A phenylalanine on a strand of the SnoaL-like protein from Edaphobacter marks this binding site, along with a leucine, two loop isoleucines and several polar and charged side chains. The binder is a 120-residue nanobody (VHH). Structures and changes in binding all come from prediction, with nothing measured at the bench.

Target sequence: MLTNLLIIPTVKAAVEALQNVDRDAWNRLFTPKAVLYDDGSPRDLKRFTQESFGRERFICIDRVANNGFYIEGDFRSDESGTFRAYFNFELNDSGRIVRLDIGKVEDVA

Starting nanobody: EVQLVESGGGLVQPGGSLRLSCTTSTSLVDFYFMGWYRQAPGKQRELVASIIGKSLTGYADSMKGRFTISRDNARNTVFLEMNNLTTEDTAVYYCNALRRSRERPRQQYWGQGTQVTVSS

Modelled complex:
Amino acid sequence: MLTNLLIIPTVKAAVEALQNVDRDAWNRLFTPKAVLYDDGSPRDLKRFTQESFGRERFICIDRVANNGFYIEGDFRSDESGTFRAYFNFELNDSGRIVRLDIGKVEDVA
Amino acid sequence: EVQLVESGGGLVQPGGSLRLSCTTSTSLVDFYFMGWYRQAPGKQRELVASIIGKSLTGYADSMKGRFTISRDNARNTVFLEMNNLTTEDTAVYYCNALRRSRERPRQQYWGQGTQVTVSS
């Protein structure tokens, strides 16, 4: 199963929403003021959802770190092909996402 | 100085149950995240169960339905109840906490570990 390594319920739900193109489920996981960073630069979360859902997805998730909040795997974009990507989640006490960092994992020489 | 102290490990027969305790030296509200990890000989340390806030619990798929994490704020204690144990559950179990903080890097705390041995 794609999500079998995911322990944190919100993280698992977020990936499932992305994979199933379920924008409503995804949106419910974030706080109203949640922020998104893409390779360290601010990015509009609503626009990310509009641009990415149905067009980008994880192919596998094979590394989990940061107490379950960091996930990494092969990610496929219709525009950019397949690359190594990370998602790193920060939740509030209610388990909603207050910050998400995404980006490409650079190869080590 | 924050300290986490595990207890409740021991030897148990397959099919048995144990309850692990992790008592913190400060209030549990000081922590954003509390979790239990385990490490079997020759394996990497793995997160088994987690709790965020009052009731957001998460479990590794292989533990779901057998393990329960809970917290008692009045006693500064986090528990791991383990049922239907098998020899594959034999490991050192570690309590882990992340301090609630506005700044990064996050402060992380570990207990000394408590041995759980499941033998036929």

Numbering runs sequentially along each chain and follows no antibody scheme. At the start, the binder's Tyr32 and Phe33 (CDR1) and Ile52 (CDR2) gather around target Phe69. Binder Tyr37 and Asn96 hydrogen-bond to target Asn67, while Arg100 and Arg104 in CDR3 form salt bridges with target Asp93 and Glu90. Each step makes replacements in the running best, initially this nanobody.

Y32P+I52E replaces two residues resting on target Phe69, of which the tyrosine also hydrogen-bonds to the backbone of target Leu91. Computed binding goes down sharply. The model cannot place the variant reliably, plausibly because an aromatic ring is gone and a charge faces a hydrophobic patch.

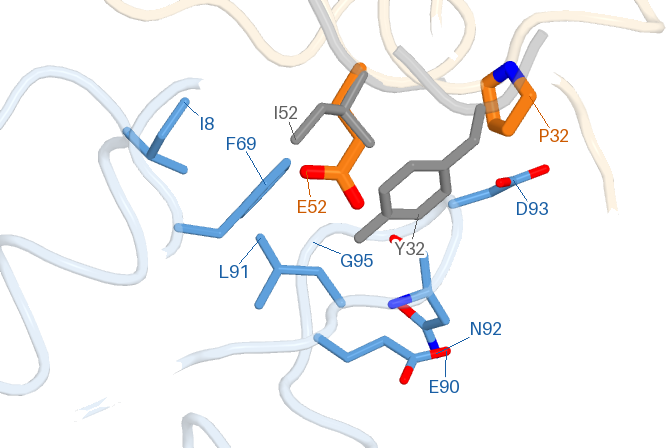
Y32P+I52E overlaid on the earlier pose near target Phe69 and Leu91, with old side chains gray, new ones orange and target residues blue. Only one of the repeated predictions is pictured each time, with dashes for its possible hydrogen bonds; the description keeps to bonds found in a majority of the models.

Y32R+T57V+R104I+R106E changes the same tyrosine, a threonine grazing target Pro9, the arginine paired with target Glu90, and an arginine with no steady partner. The variant is a poorer predicted binder. Arg32 only brushes the target and Ile104 loses the salt bridge, and either loss could be responsible.

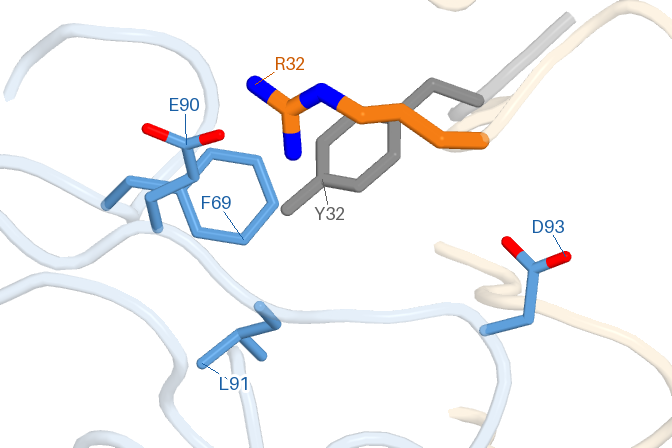
Y32R beside target Phe69, Leu91 and Asp93.

In CDR2, L56V+G58R alters a leucine lying against target Pro9 and a glycine skimming target Ile7 and Pro9. It comes out far behind in the prediction. No dependable pose emerges, and one possibility is that arginine cannot fit where glycine sits.

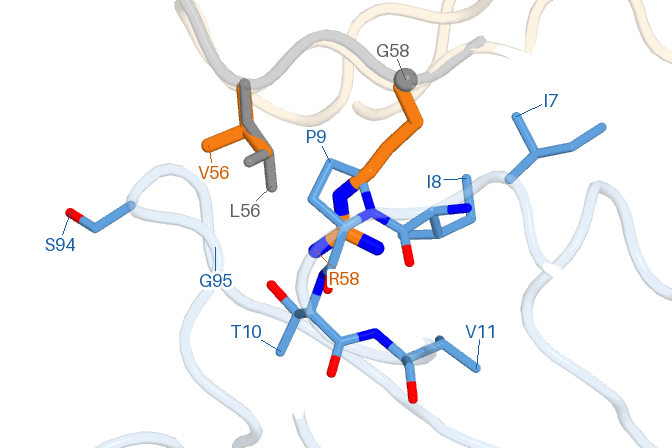
L56V+G58R overlaid on the earlier pose near target Ile7, Ile8 and Pro9.

R106Y+Q108T acts on CDR3, where Arg106 has no lasting contact and Gln108 just reaches target Asn67. Computed binding stays about level, and the starting design is kept. Tyr106 hydrogen-bonds to target Glu90, but Thr108 loses touch and the salt bridge from binder Asp61 to target Lys12 disappears, so the changes may cancel.

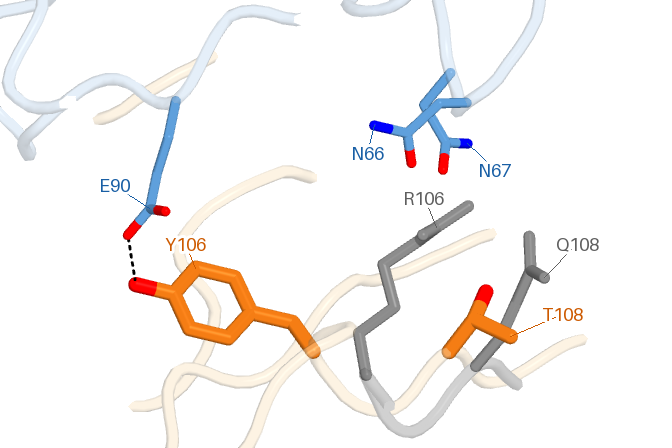
R106Y+Q108T with target Asn67 and Glu90.

T57I+R106K replaces the threonine at the edge of target Pro9 and the same unengaged arginine. This is a better predicted binder and becomes the running best. Ile57 remains peripheral, whereas Lys106 forms a salt bridge with target Glu90, and binder Lys54 gains a backbone-to-backbone hydrogen bond with target Asp93. These added polar links may account for the gain.

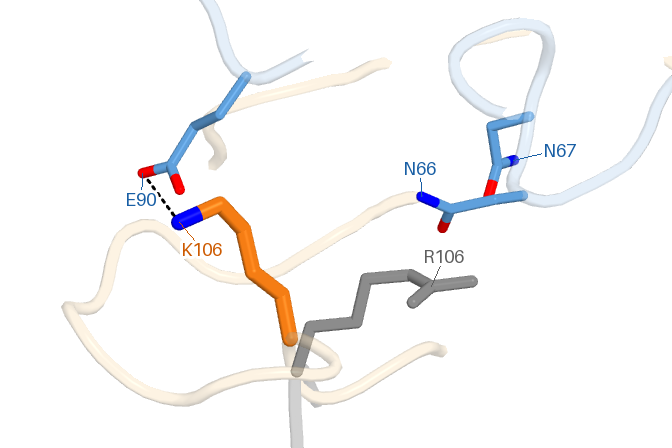
R106K with target Glu90 and Asn67.

I52V+E103N shortens the isoleucine now lying on target Ile8 and Phe69 and neutralizes a CDR3 glutamate with no steady contact. The pair comes out ahead in the prediction and is carried forward. Val52 keeps both contacts and adds target Leu91, suggesting a snugger fit. Shedding a negative charge could also help against a site with two acidic residues.

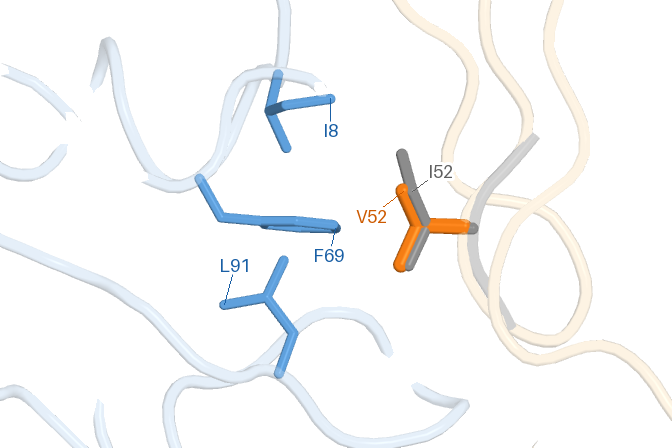
I52V among target Ile8, Phe69 and Leu91.

Y32E+R100H exchanges the ring on target Phe69 and Leu91 and the arginine paired with target Asp93. By the model, the result is less likely to bind than the running best. Glu32 makes no stable contact and His100 hardly reaches Asp93, so lost packing and lost charge pairing probably both contribute.

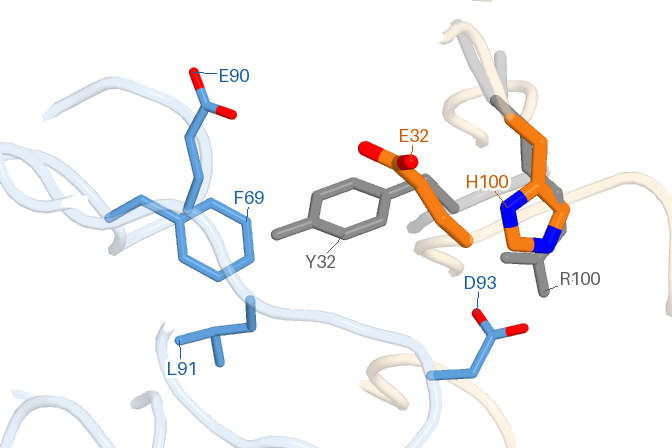
Y32E+R100H near target Phe69, Leu91 and Asp93.

Y32L+S50M+V52H+G58Y changes two residues that contact target Phe69 and Leu91, plus a serine and a glycine that graze target Ile7. Computed binding falls steeply. With no trustworthy pose the cause is open, though three larger side chains in CDR2 may crowd the interface.

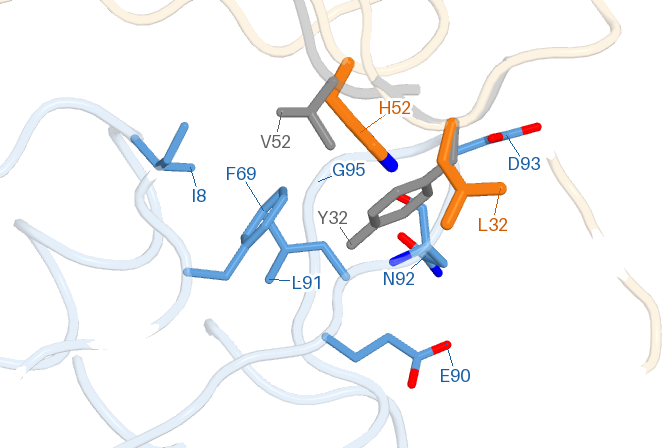
V52H and Y32L overlaid on the earlier pose near target Ile8, Phe69 and Leu91.

G53M+R100G involves two neighbors of target Asp93, a CDR2 glycine that brushes it and the arginine that pairs with it. The variant is a much poorer predicted binder. It finds no convincing position, perhaps because bulk is added at the glycine just as the salt bridge is removed.

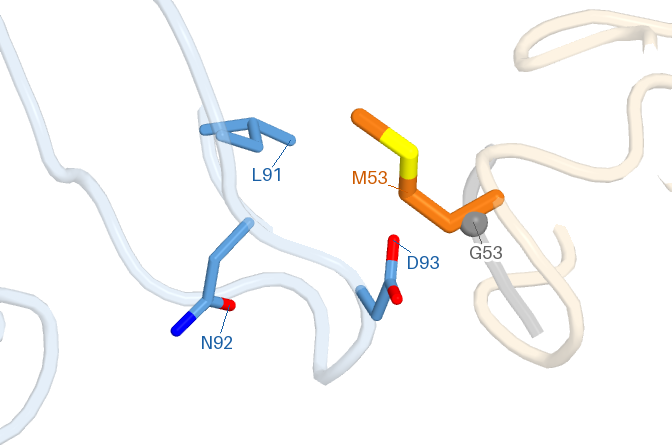
G53M beside target Leu91, Asn92 and Asp93.

F33Y+S50R adds a hydroxyl to the ring against target Asn67 and Phe69 and replaces the serine lightly touching target Ile7 and Ile8. In the prediction it scores far below the running best. The pose is uncertain. An arginine would probably be hard to bury beside two isoleucines, although the hydroxyl may share the blame.

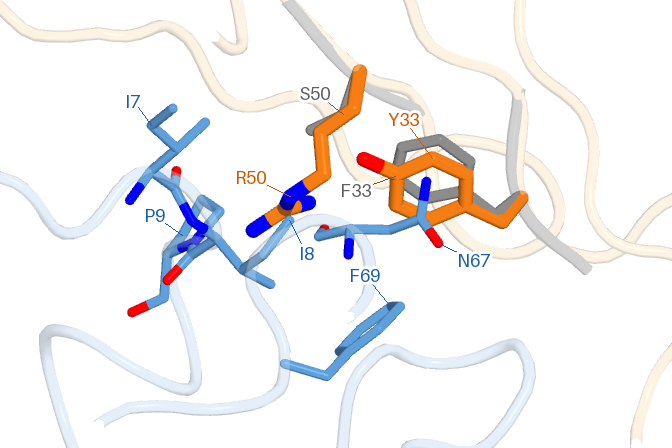
F33Y+S50R overlaid on the earlier pose near target Ile7, Ile8, Asn67 and Phe69.

S50I+K106G changes that serine again, along with the lysine paired with target Glu90. Computed binding goes down. Ile50 settles on target Ile8, but binder Val52 loses its packing against target Ile8 and Leu91, and Gly106 has no steady partner. The disturbed packing, the missing salt bridge or a more flexible CDR3 could each play a part.

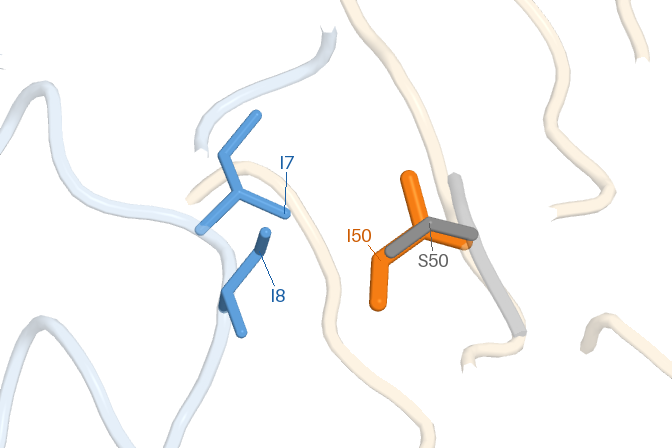
S50I next to target Ile7 and Ile8.

V52L+G58S+Y59V+N96S replaces the valine on target Ile8, Phe69 and Leu91, two residues skimming target Ile7, and an asparagine hydrogen-bonded to target Asn67. The model finds this variant far less likely to bind. The pose shifts: Ser58 presses on target Ile7 and Ile8, Leu52 keeps only Leu91, and Ser96 loses the hydrogen bond. Binder Lys54 and Leu56 also lose their hold, as though the larger residues at 52 and 58 push CDR2 out of place.

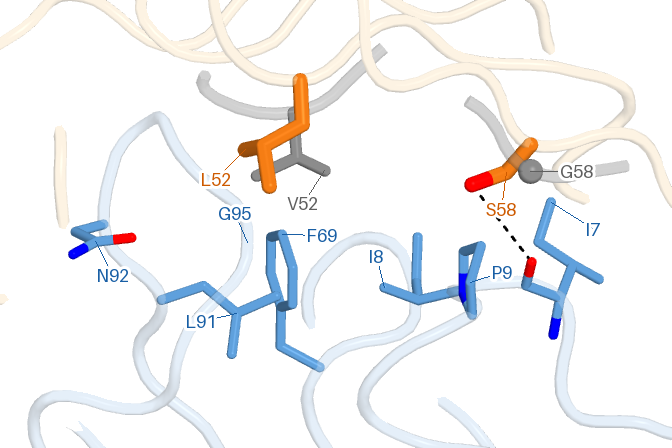
V52L and G58S with target Ile7, Ile8, Phe69 and Leu91.

F31L+Y32F+S55D+K106F alters a phenylalanine with no steady contact, the tyrosine on target Phe69 and Leu91, a serine grazing target Asp93, and the lysine paired with target Glu90. Computed binding goes up, and all four replacements enter the running best. Phe32 gives up the hydrogen bond but packs against target Phe69, Leu91 and Asn92, while the other three make no lasting contact. Binder Arg104 now lies along Glu90 and bonds to the Leu91 backbone, and binder Gln108 bonds to target Asn67. This rearrangement may outweigh the lost links, but no single replacement can be credited.

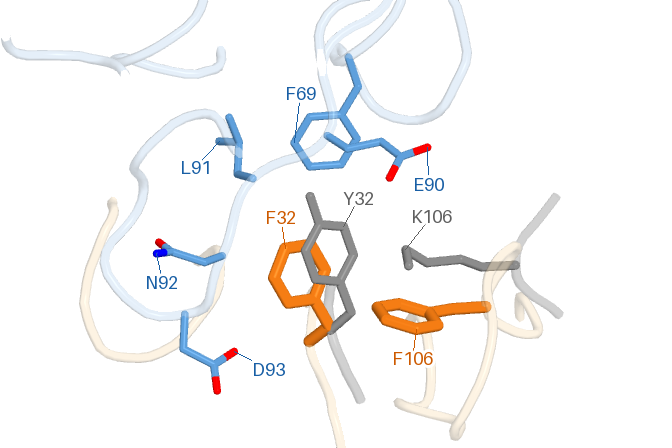
Y32F and K106F near target Phe69, Glu90, Leu91 and Asn92.

G58N+Y59F changes adjacent CDR2 residues that both just reach target Ile7. The variant lands far behind in the prediction, without a reliable pose. Since position 59 loses only a hydroxyl, giving Gly58 a side chain seems the likelier cause.

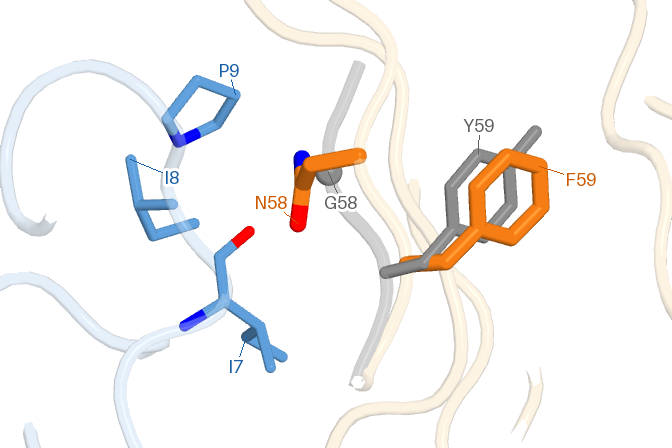
G58N+Y59F beside target Ile7, Ile8 and Pro9.

S50V+L56M replaces the serine near target Ile7 and Ile8 and the leucine on target Pro9. Predicted binding is essentially unchanged, so the running best stays. Val50 meets both isoleucines and Met56 extends to target Thr10 and Gly95, but binder Val52 comes away from Ile8, which may offset the added packing.

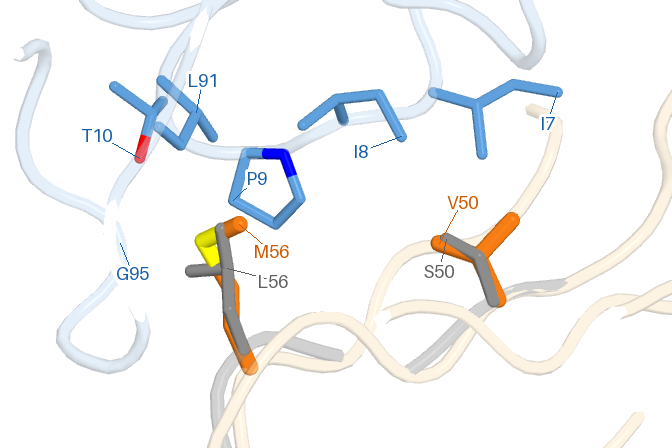
S50V+L56M with target Ile7, Ile8, Pro9, Thr10 and Gly95.

G53Y+G58S gives side chains to the glycine near target Asp93 and the one near target Ile7 and Pro9. It is a far poorer predicted binder. The model settles on no clear pose, which fits a need for very little bulk at these positions, or for backbone angles that favor glycine.

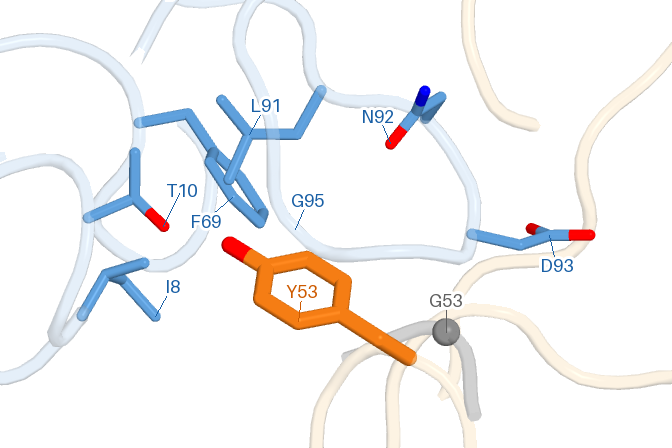
G53Y near target Leu91, Asn92 and Asp93.

F33S+K54Y+I57V+Y59W changes the ring on target Asn67 and Phe69, the lysine whose backbone bonds to target Asp93, and two residues brushing target Pro9 and Ile7. Computed binding drops a long way. New contacts cannot be read with confidence, but the gap left by the binder's Phe33 is a reasonable suspect.

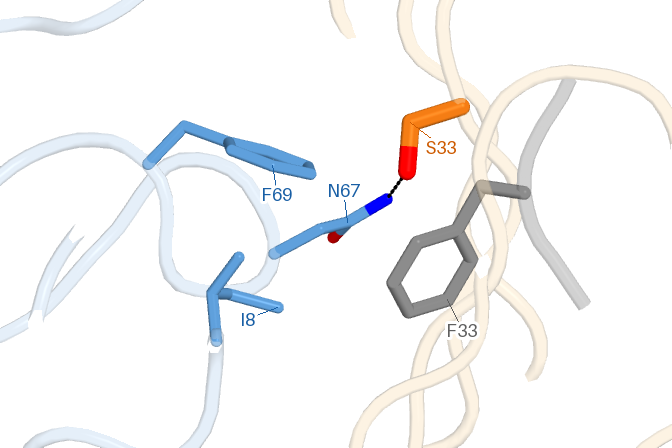
F33S with target Ile8, Asn67 and Phe69.

F32I+Y59L puts aliphatic residues in place of the ring on target Phe69, Leu91 and Asn92 and the tyrosine grazing target Ile7. The prediction scores it below the running best. Leu59 stays marginal and Ile32 retains only Asn92, suggesting that a branched side chain cannot span the patch as a ring does.

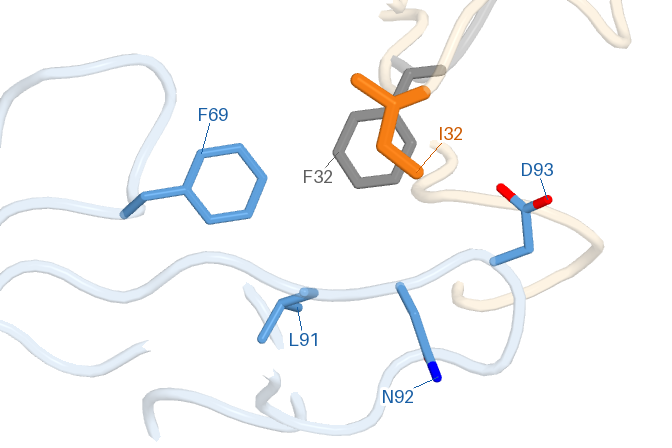
F32I beside target Phe69, Leu91 and Asn92.

F33L+R104K replaces the ring on target Asn67 and Phe69 and the arginine that engages both target Glu90 and the Leu91 backbone. The variant is less likely to bind, by the model. Leu33 keeps only Phe69 and Lys104 only the salt bridge, so each conservative replacement appears to do just part of the original job.

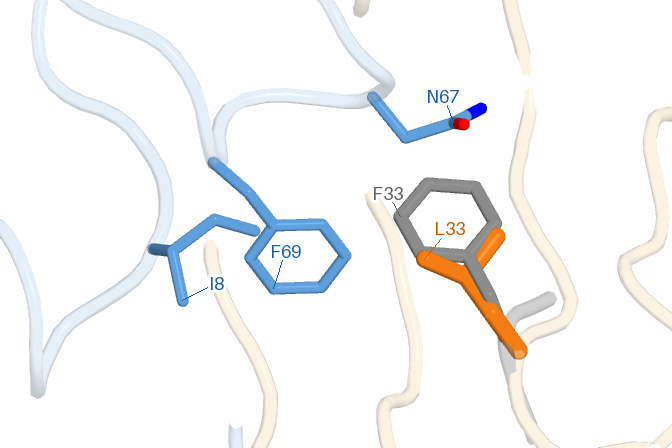
F33L with target Ile8, Asn67 and Phe69.

The best design overall carries F31L+Y32F+I52V+S55D+T57I+E103N+R106F, with position 106 having passed through lysine. It is a far better predicted binder than the start, and its interface is modelled with confidence.

Final nanobody: EVQLVESGGGLVQPGGSLRLSCTTSTSLVDLFFMGWYRQAPGKQRELVASIVGKDLIGYADSMKGRFTISRDNARNTVFLEMNNLTTEDTAVYYCNALRRSRNRPFQQYWGQGTQVTVSS

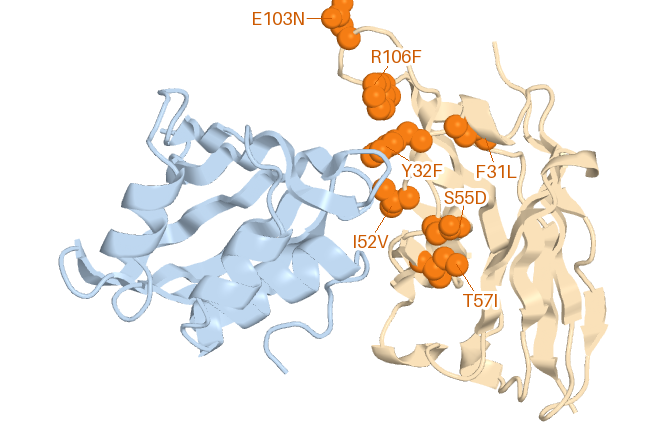
The final complex, with the target pale blue, the binder pale orange and side chains that differ from the start as orange spheres.

Against this target, the predictions favor a closely fitted hydrophobic center: aromatic rings at binder positions 32 and 33, both phenylalanine in the best design, and a compact valine at 52, together covering target Phe69, Leu91 and Ile8. Beside it, binder Leu56 covers target Pro9, and framework Leu47 and Ala60 cover target Ile7. The favored polar contacts are arginines at 100 and 104 for target Asp93 and Glu90, supported by the backbone of binder Lys54. Binder Tyr37, Asn96 and Gln108 supply hydrogen bonds to target Asn67, and binder Asp61 pairs with target Lys12. A salt bridge from position 106 appears dispensable.

The predictions disfavor designs that lose the ring at 32 or 33, put charge into the hydrophobic patch, replace either key arginine, or add a side chain at Gly53 or Gly58. Each of these warnings rests on combined replacements, but every variant that alters either glycine falls far behind in the prediction, however lightly those two residues touch the target.